# Reshaping a minibinder for a bacterial gamma carbonic anhydrase family protein

The surface this binder covers runs from a helix rich in charged and polar side chains, across neighbouring strands, to loops with exposed hydrophobic residues. It belongs to a bacterial protein of the gamma carbonic anhydrase family. Every structure and binding outcome described here is computed, not measured.

Target sequence: MNYTVYNNLPDIKNAYFIAPNADIIGNVQIGRASSVWFGAVIRGDSEMILIGEETNIQDLCVLHADGGINVSIGNRVTIGHKCMIHGCTIGDNSLIGIGAIILNNAKIGKNCMVGAGSLVLENTIIPDNSLVVGSPAKVKRLLTEEEINKITQNAINYKNKSLQYNKMEQPRLNVVN

Starting minibinder, 74 residues: SSEENIALEALMAPYLSPERVERLRSARRDAEAALAAAERDGSPENRRRLEEAQERYSDTYTSADIMIMVDHIL

Backbone model:
Amino acid sequence: MNYTVYNNLPDIKNAYFIAPNADIIGNVQIGRASSVWFGAVIRGDSEMILIGEETNIQDLCVLHADGGINVSIGNRVTIGHKCMIHGCTIGDNSLIGIGAIILNNAKIGKNCMVGAGSLVLENTIIPDNSLVVGSPAKVKRLLTEEEINKITQNAINYKNKSLQYNKMEQPRLNVVN
Amino acid sequence: SSEENIALEALMAPYLSPERVERLRSARRDAEAALAAAERDGSPENRRRLEEAQERYSDTYTSADIMIMVDHIL
Repeated sequence: MNYTVYNNLPDIKNAYFIAPNADIIGNVQIGRASSVWFGAVIRGDSEMILIGEETNIQDLCVLHADGGINVSIGNRVTIGHKCMIHGCTIGDNSLIGIGAIILNNAKIGKNCMVGAGSLVLENTIIPDNSLVVGSPAKVKRLLTEEEINKITQNAINYKNKSLQYNKMEQPRLNVVN
Repeated sequence: SSEENIALEALMAPYLSPERVERLRSARRDAEAALAAAERDGSPENRRRLEEAQERYSDTYTSADIMIMVDHIL
């Protein structure tokens, strides 16, 4: 049996959906209309993990930071399945592709896309509106308006999906409150 | 190679609109034509045109990847 653990410091009350097997630990703030999906681990036991509004943290993601380095994730951000997000800043309306790894002090701007399986090294600075791919990841080009709008649509889709999941009956565990 | 690109496009096609499939195939054919021209005449102008056509194909390909990821993977 697995417990979902909430620290008294986390402000998660305005999230639309938190999966019952997600683990949220320590100094974590999650904004309105955001969602955390199955098996995700958000561990703010060293520094703050700040997650904005209408942001989705998909299945099996890990968010963590070393001492002295916060995790800051903006609004309408998509963190795709199985991402490793470590000590970094991600600007509004960005999409982190499935299986990507973002390392300490990386700064990803607004309206960016990190390609699936990309490795964003420590201290990497990614300008706004960038498509970033590879291991190690590099800016490939600017995103088009159509591509940026597609990223926004994904955040809207996940916001709506999270409302549906919030209305569903959750699995019950034999737990001591 | 051209054969590898054609095979990749065929794998992507079921997940894209017909219009996007045609954009992708057209950009590939333009890059192939530019390559043939540069092979016949390696002038700076033909090399520049080849580079531009290859970049357009790469851009069109990565855009299709984004659409597939959002619509079918995420």

The binder lays its third helix and C-terminal end along this surface, while its second helix reaches the target's E146. Each design makes a few changes to the incumbent, the best binder so far, and is compared with it. The starting sequence is the first incumbent.

## 1. What does R20->A/T62->V do?

Result: The design is predicted to bind far more weakly. Binder R20 loses the charge that pairs with target E146, and T62, seated against target L131 and K140, loses the hydroxyl it could offer R141. No reliable complex emerges, so either change could be responsible.

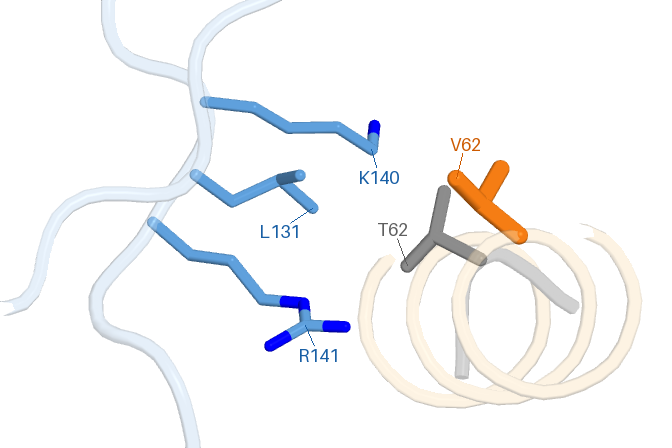
T62->V beside target L131, K140 and R141, with the old side chain gray, the new one orange and target residues blue. These views use one predicted model apiece and draw its polar contacts as dashes; the description keeps to bonds found in a majority of the models.

## 2. How does R23->L/V70->P fare?

Result: Computed binding drops sharply. Binder R23 only grazes target E146, whereas V70 rests against target K150 and N154. Proline lacks the backbone NH that a helix needs, making it the likelier culprit, though the pair is only tested together.

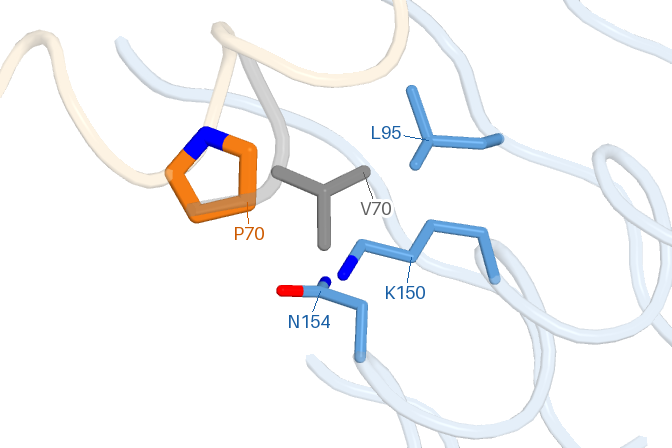
V70->P, overlaid on the earlier pose, with target L95, K150 and N154.

## 3. What follows from R20->L/I66->V/D71->Y?

Result: Predicted binding is much weaker. Binder R20 and D71 can no longer form salt bridges with target E146 and K150, and valine shortens the side chain lying against target M113 and E147. These losses may add up.

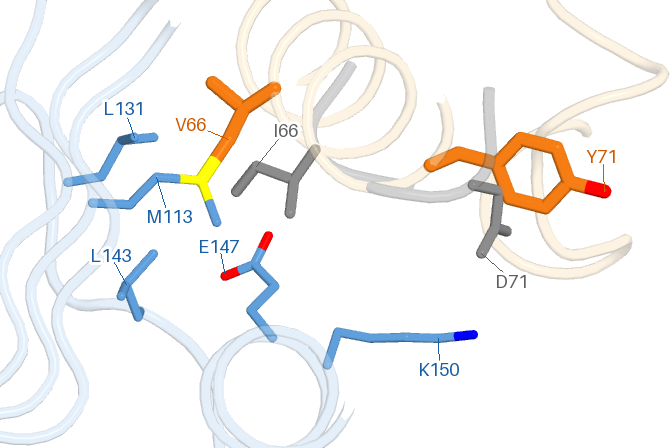
I66->V/D71->Y with target M113, L131, E147 and K150.

## 4. What about S63->H/M67->Y?

Result: Computed binding goes down a long way. The binder's small S63 hydrogen-bonds to target E147, and its flexible M67 lies across target E146, E147 and K150. Two rings a helical turn apart may be hard to fit, but the model offers no dependable placement to check.

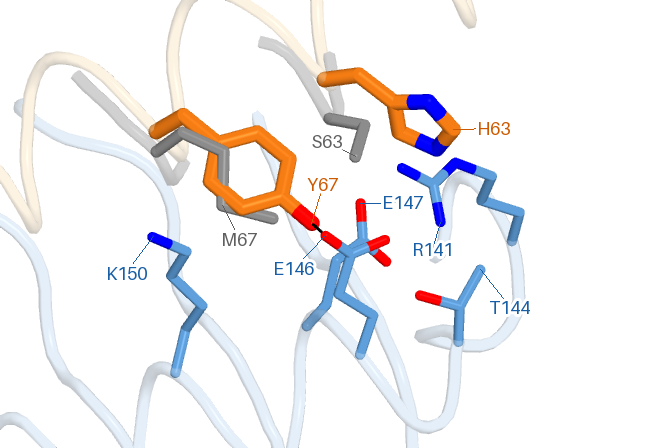
S63->H/M67->Y near target R141, E146, E147 and K150.

## 5. Where does V70->A/D71->Y/I73->V lead?

Result: This design is expected to bind far more weakly. Binder positions 70 and 73 offer less hydrophobic surface to target K150, N154 and I98, while position 71 gives up the charge that attracts K150. That plausibly loosens the end of the helix.

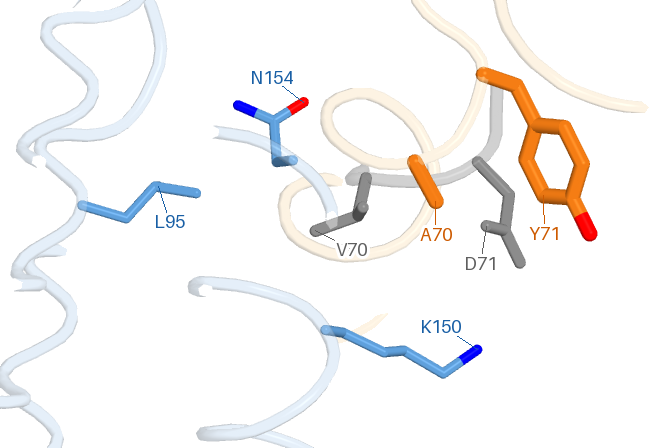
V70->A/D71->Y with target L95, K150 and N154.

## 6. How does D59->S/S63->N/M67->R compare?

Result: Predicted binding falls steeply. Serine has less reach than binder D59, which lies against target R141 and forms a salt bridge with it. Asparagine alters the hydrogen-bond partner of target E147, and arginine brings positive charge near target K150. Their separate effects are unknown.

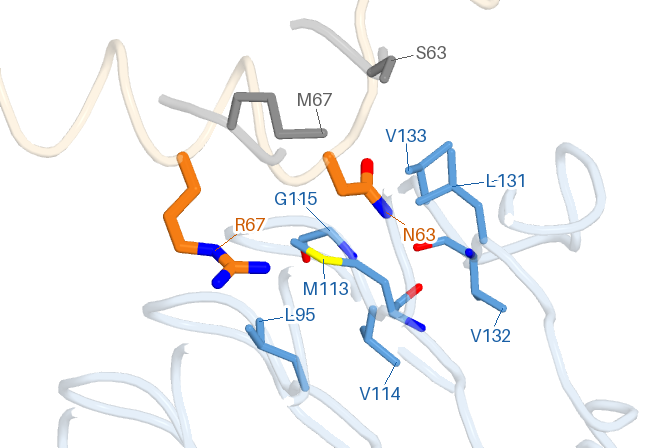
S63->N/M67->R, overlaid on the earlier pose, with target L95, M113, L131 and V133.

## 7. What happens with S63->Q/D71->E/L74->K?

Result: The modelled binding is far weaker. Binder L74 nestles against target L95 and N154, a partly hydrophobic spot that probably suits lysine poorly. The other changes lengthen the binder's partners for target E147 and K150, and keeping the negative charge at 71 does not rescue the combination.

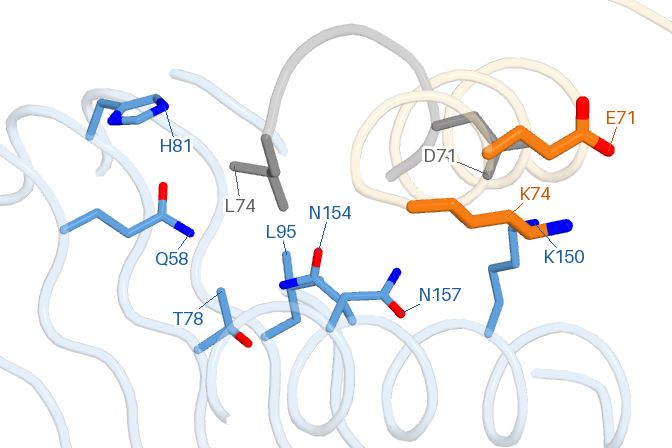
D71->E/L74->K, overlaid on the earlier pose, with target H81, L95, K150 and N154.

## 8. What is the effect of I66->T/M67->A/L74->N?

Result: Computed binding suffers a large drop. The binder's hydrophobic side chains facing target M113, the target helix and target L95 all become smaller or more polar. Too little nonpolar surface may remain to hold the binder in place.

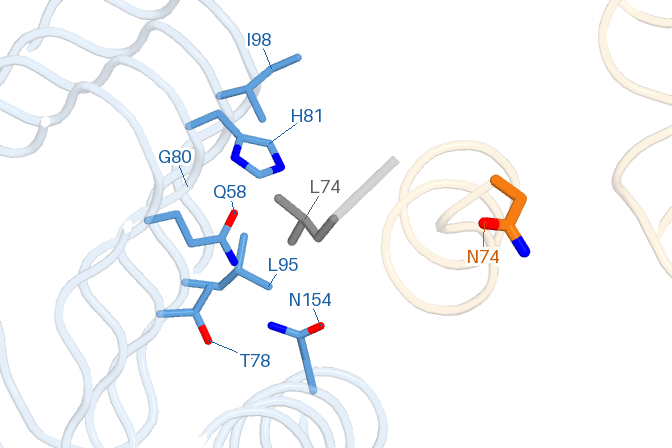
L74->N, overlaid on the earlier pose, with target T78, H81, L95 and I98.

## 9. How does T62->Q/D71->Q turn out?

Result: It is predicted to bind much more weakly. Glutamine can hydrogen-bond, but it may not match the compact fit of binder T62 against target L131, K140 and R141. At binder position 71 it cannot form the salt bridge to target K150.

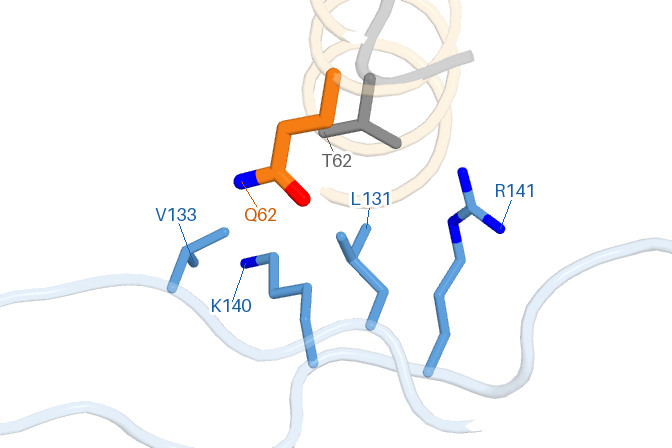
T62->Q with target L131, V133, K140 and R141.

## 10. What comes of S63->Q/L74->T?

Result: Computed binding goes down heavily. Glutamine may overshoot the short distance from binder S63 to target E147, and threonine offers target L95 less hydrophobic surface than leucine does. With no settled complex, both explanations remain inferences.

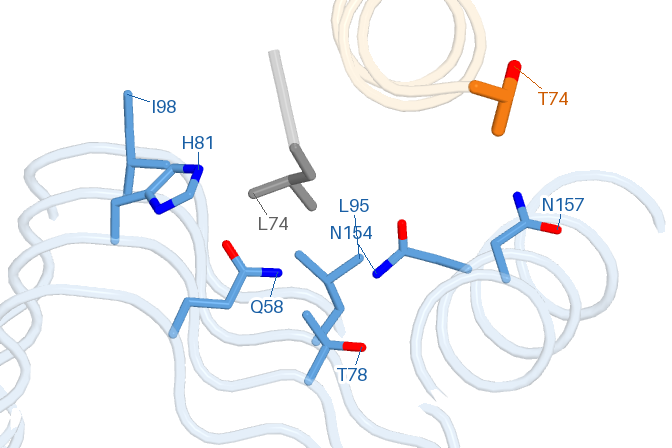
L74->T, overlaid on the earlier pose, with target T78, H81, L95 and I98.

## 11. What does V70->I/I73->F do?

Result: The design is predicted to bind more tightly and becomes the incumbent. Binder I70 still meets target K150 and N154 and now reaches L95. F73 gives up isoleucine's contact with target I98 but gains a backbone hydrogen bond to target H81.

Elsewhere, binder L74 picks up target I98 and binder I66 picks up target L131. The helix end seems to sit more snugly, although neither change can take the credit alone.

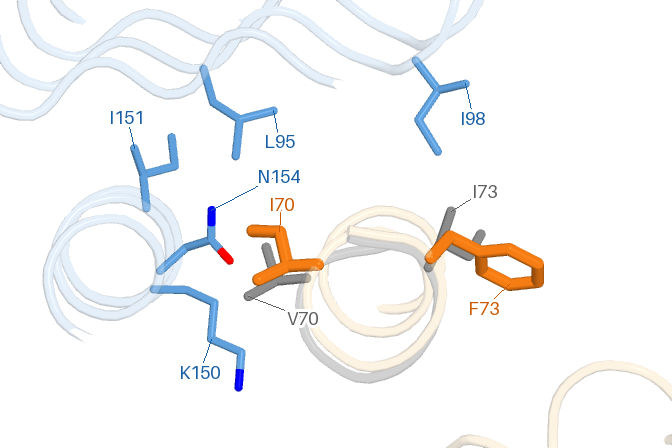
V70->I/I73->F with target L95, I98, K150 and N154.

## 12. How does S63->T/I70->F/L74->Y fare?

Result: Predicted binding is far weaker than the incumbent's. Binder I70 and L74 both touch target L95, so putting rings at both may crowd that spot. Threonine keeps a hydroxyl for target E147 but adds a methyl group, whose effect cannot be separated.

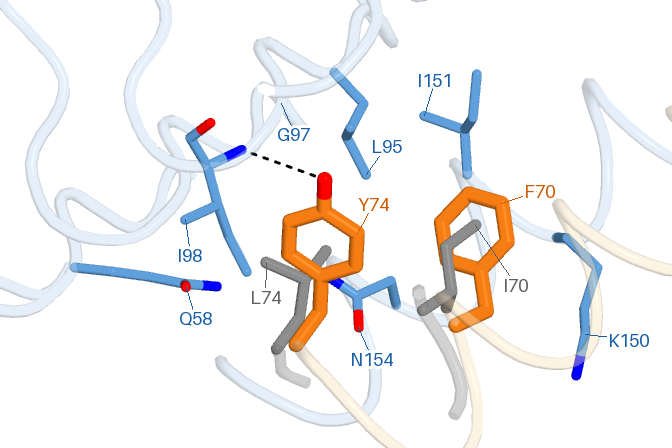
I70->F/L74->Y with target Q58, L95, I98, K150 and N154.

## 13. What about P44->D/M67->W/I70->V?

Result: Computed binding goes up, and these changes carry forward. Binder W67 covers the same target residues as methionine, E146, E147 and K150, and its broad ring may lie well along their aliphatic stems. Binder D44 makes no lasting contact with the target, just like the proline before it.

Returning to V70 loses target L95, and binder I66 loses target L131, while binder D59 gains a backbone hydrogen bond to target R141. The contacts alone do not clearly explain the improvement.

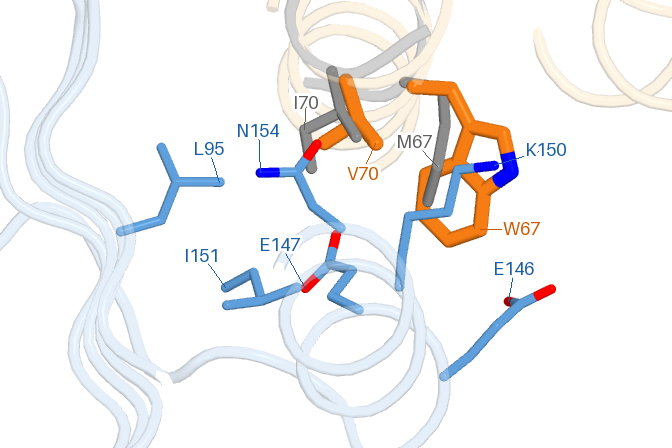
M67->W/I70->V with target L95, E146, E147, K150 and N154.

## 14. Where does W67->K/L74->Y lead?

Result: The design is expected to bind much more weakly. Lysine replaces the binder's broad ring with a positive charge beside target K150. Tyrosine may be too bulky for the place binder L74 fills against target L95 and I98.

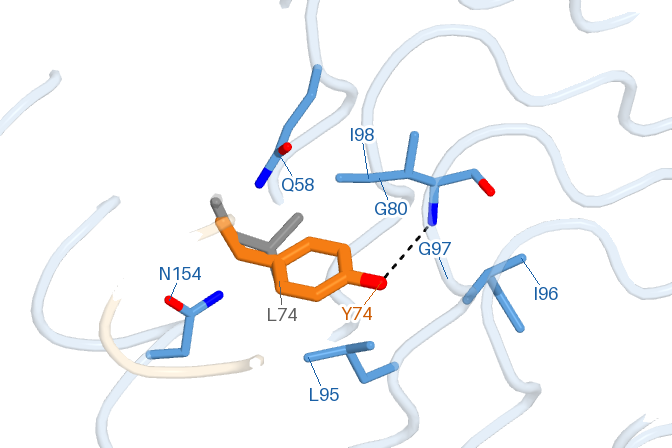
L74->Y with target Q58, G80, L95, I98 and N154.

## 15. What happens with D59->N/F73->Y/L74->I?

Result: This design is predicted to bind more tightly and takes over as the incumbent. Binder N59 loses the salt bridge to target R141 yet keeps its close contact and backbone hydrogen bond there, so the charge appears dispensable in this combination.

Binder Y73 retains the backbone bond to target H81 and adds contact with I98. Binder I74 trades target I98 for T78, keeps L95, and hydrogen-bonds through its backbone to H81 as well as Y158. A better-anchored C-terminus is a plausible source of the gain.

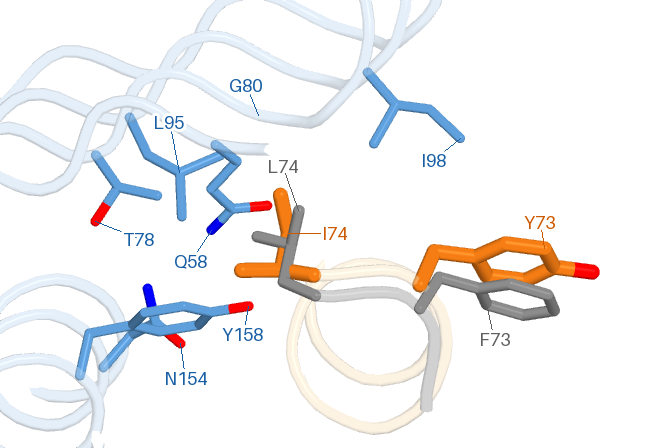
F73->Y/L74->I with target T78, L95, I98, N154 and Y158.

## 16. How does I66->Y/V70->F/D71->S compare?

Result: Computed binding goes down sharply. Large rings replace the binder's compact side chains against target M113, L131 and E147 and against target K150 and N154, and may push the helix away. Serine also removes the salt bridge to K150.

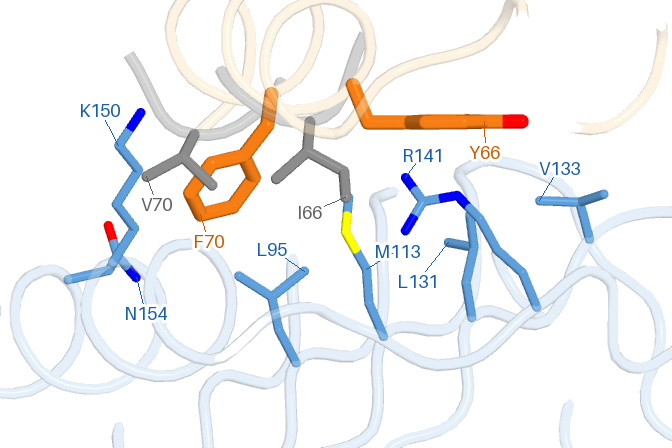
I66->Y/V70->F with target M113, L131, K150 and N154.

## 17. What follows from N59->H/S63->M?

Result: The modelled binding is much weaker, and the incumbent stays. Methionine has no hydroxyl to replace binder S63's hydrogen bond to target E147, and histidine may fit against target R141 less well than asparagine.

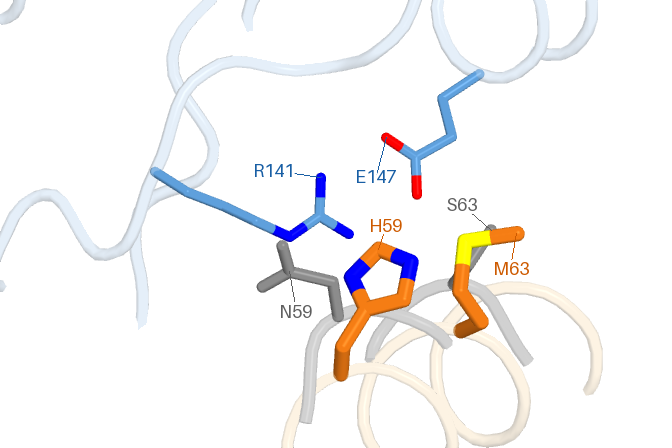
N59->H/S63->M with target R141 and E147.

## What this target wants from a binder

The best binder overall is design 15, which is predicted to bind far more tightly than the start and carries P44->D/D59->N/M67->W/I73->Y/L74->I.

Final sequence: SSEENIALEALMAPYLSPERVERLRSARRDAEAALAAAERDGSDENRRRLEEAQERYSNTYTSADIWIMVDHYI

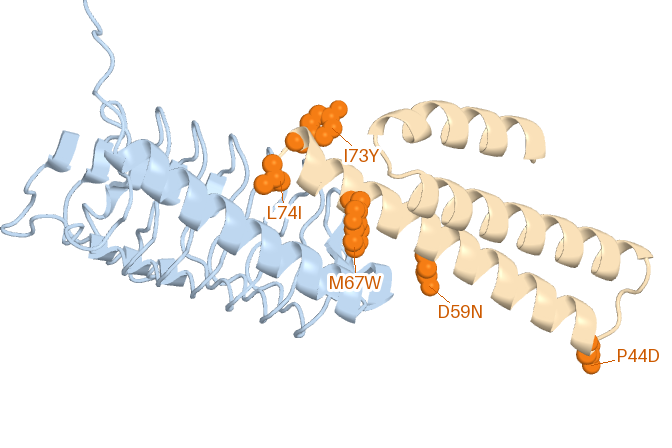
The final complex, with the target pale blue, the binder pale orange and side chains that differ from the start as orange spheres.

The predictions favor a helix with a hydrophobic face of well-matched sizes. On the binder, that means I66 against target M113 and L131, M69 against target I98, M113 and A116, and valine or isoleucine at 70 against target K150 and N154. Tryptophan suits binder position 67, over the target helix, and phenylalanine or tyrosine suits 73, near target H81. Position 74 favors isoleucine or leucine against target L95, with the final binder's backbone bonding to target H81 and Y158.

Around that face, the predictions favor keeping polar partners: binder R20 and R23 for target E146, asparagine or aspartate at 59 and threonine at 62 for target R141, S63 for target E147, and D71 for target K150. Every design that replaces binder R20, T62, S63, I66 or D71 has much weaker computed binding.

The same pattern argues against proline, alanine or phenylalanine at binder position 70, a polar or aromatic residue at 74, and alanine, tyrosine or a positive charge at 67. Because every design combines changes, these preferences are inferred from combinations and are not established for any single residue.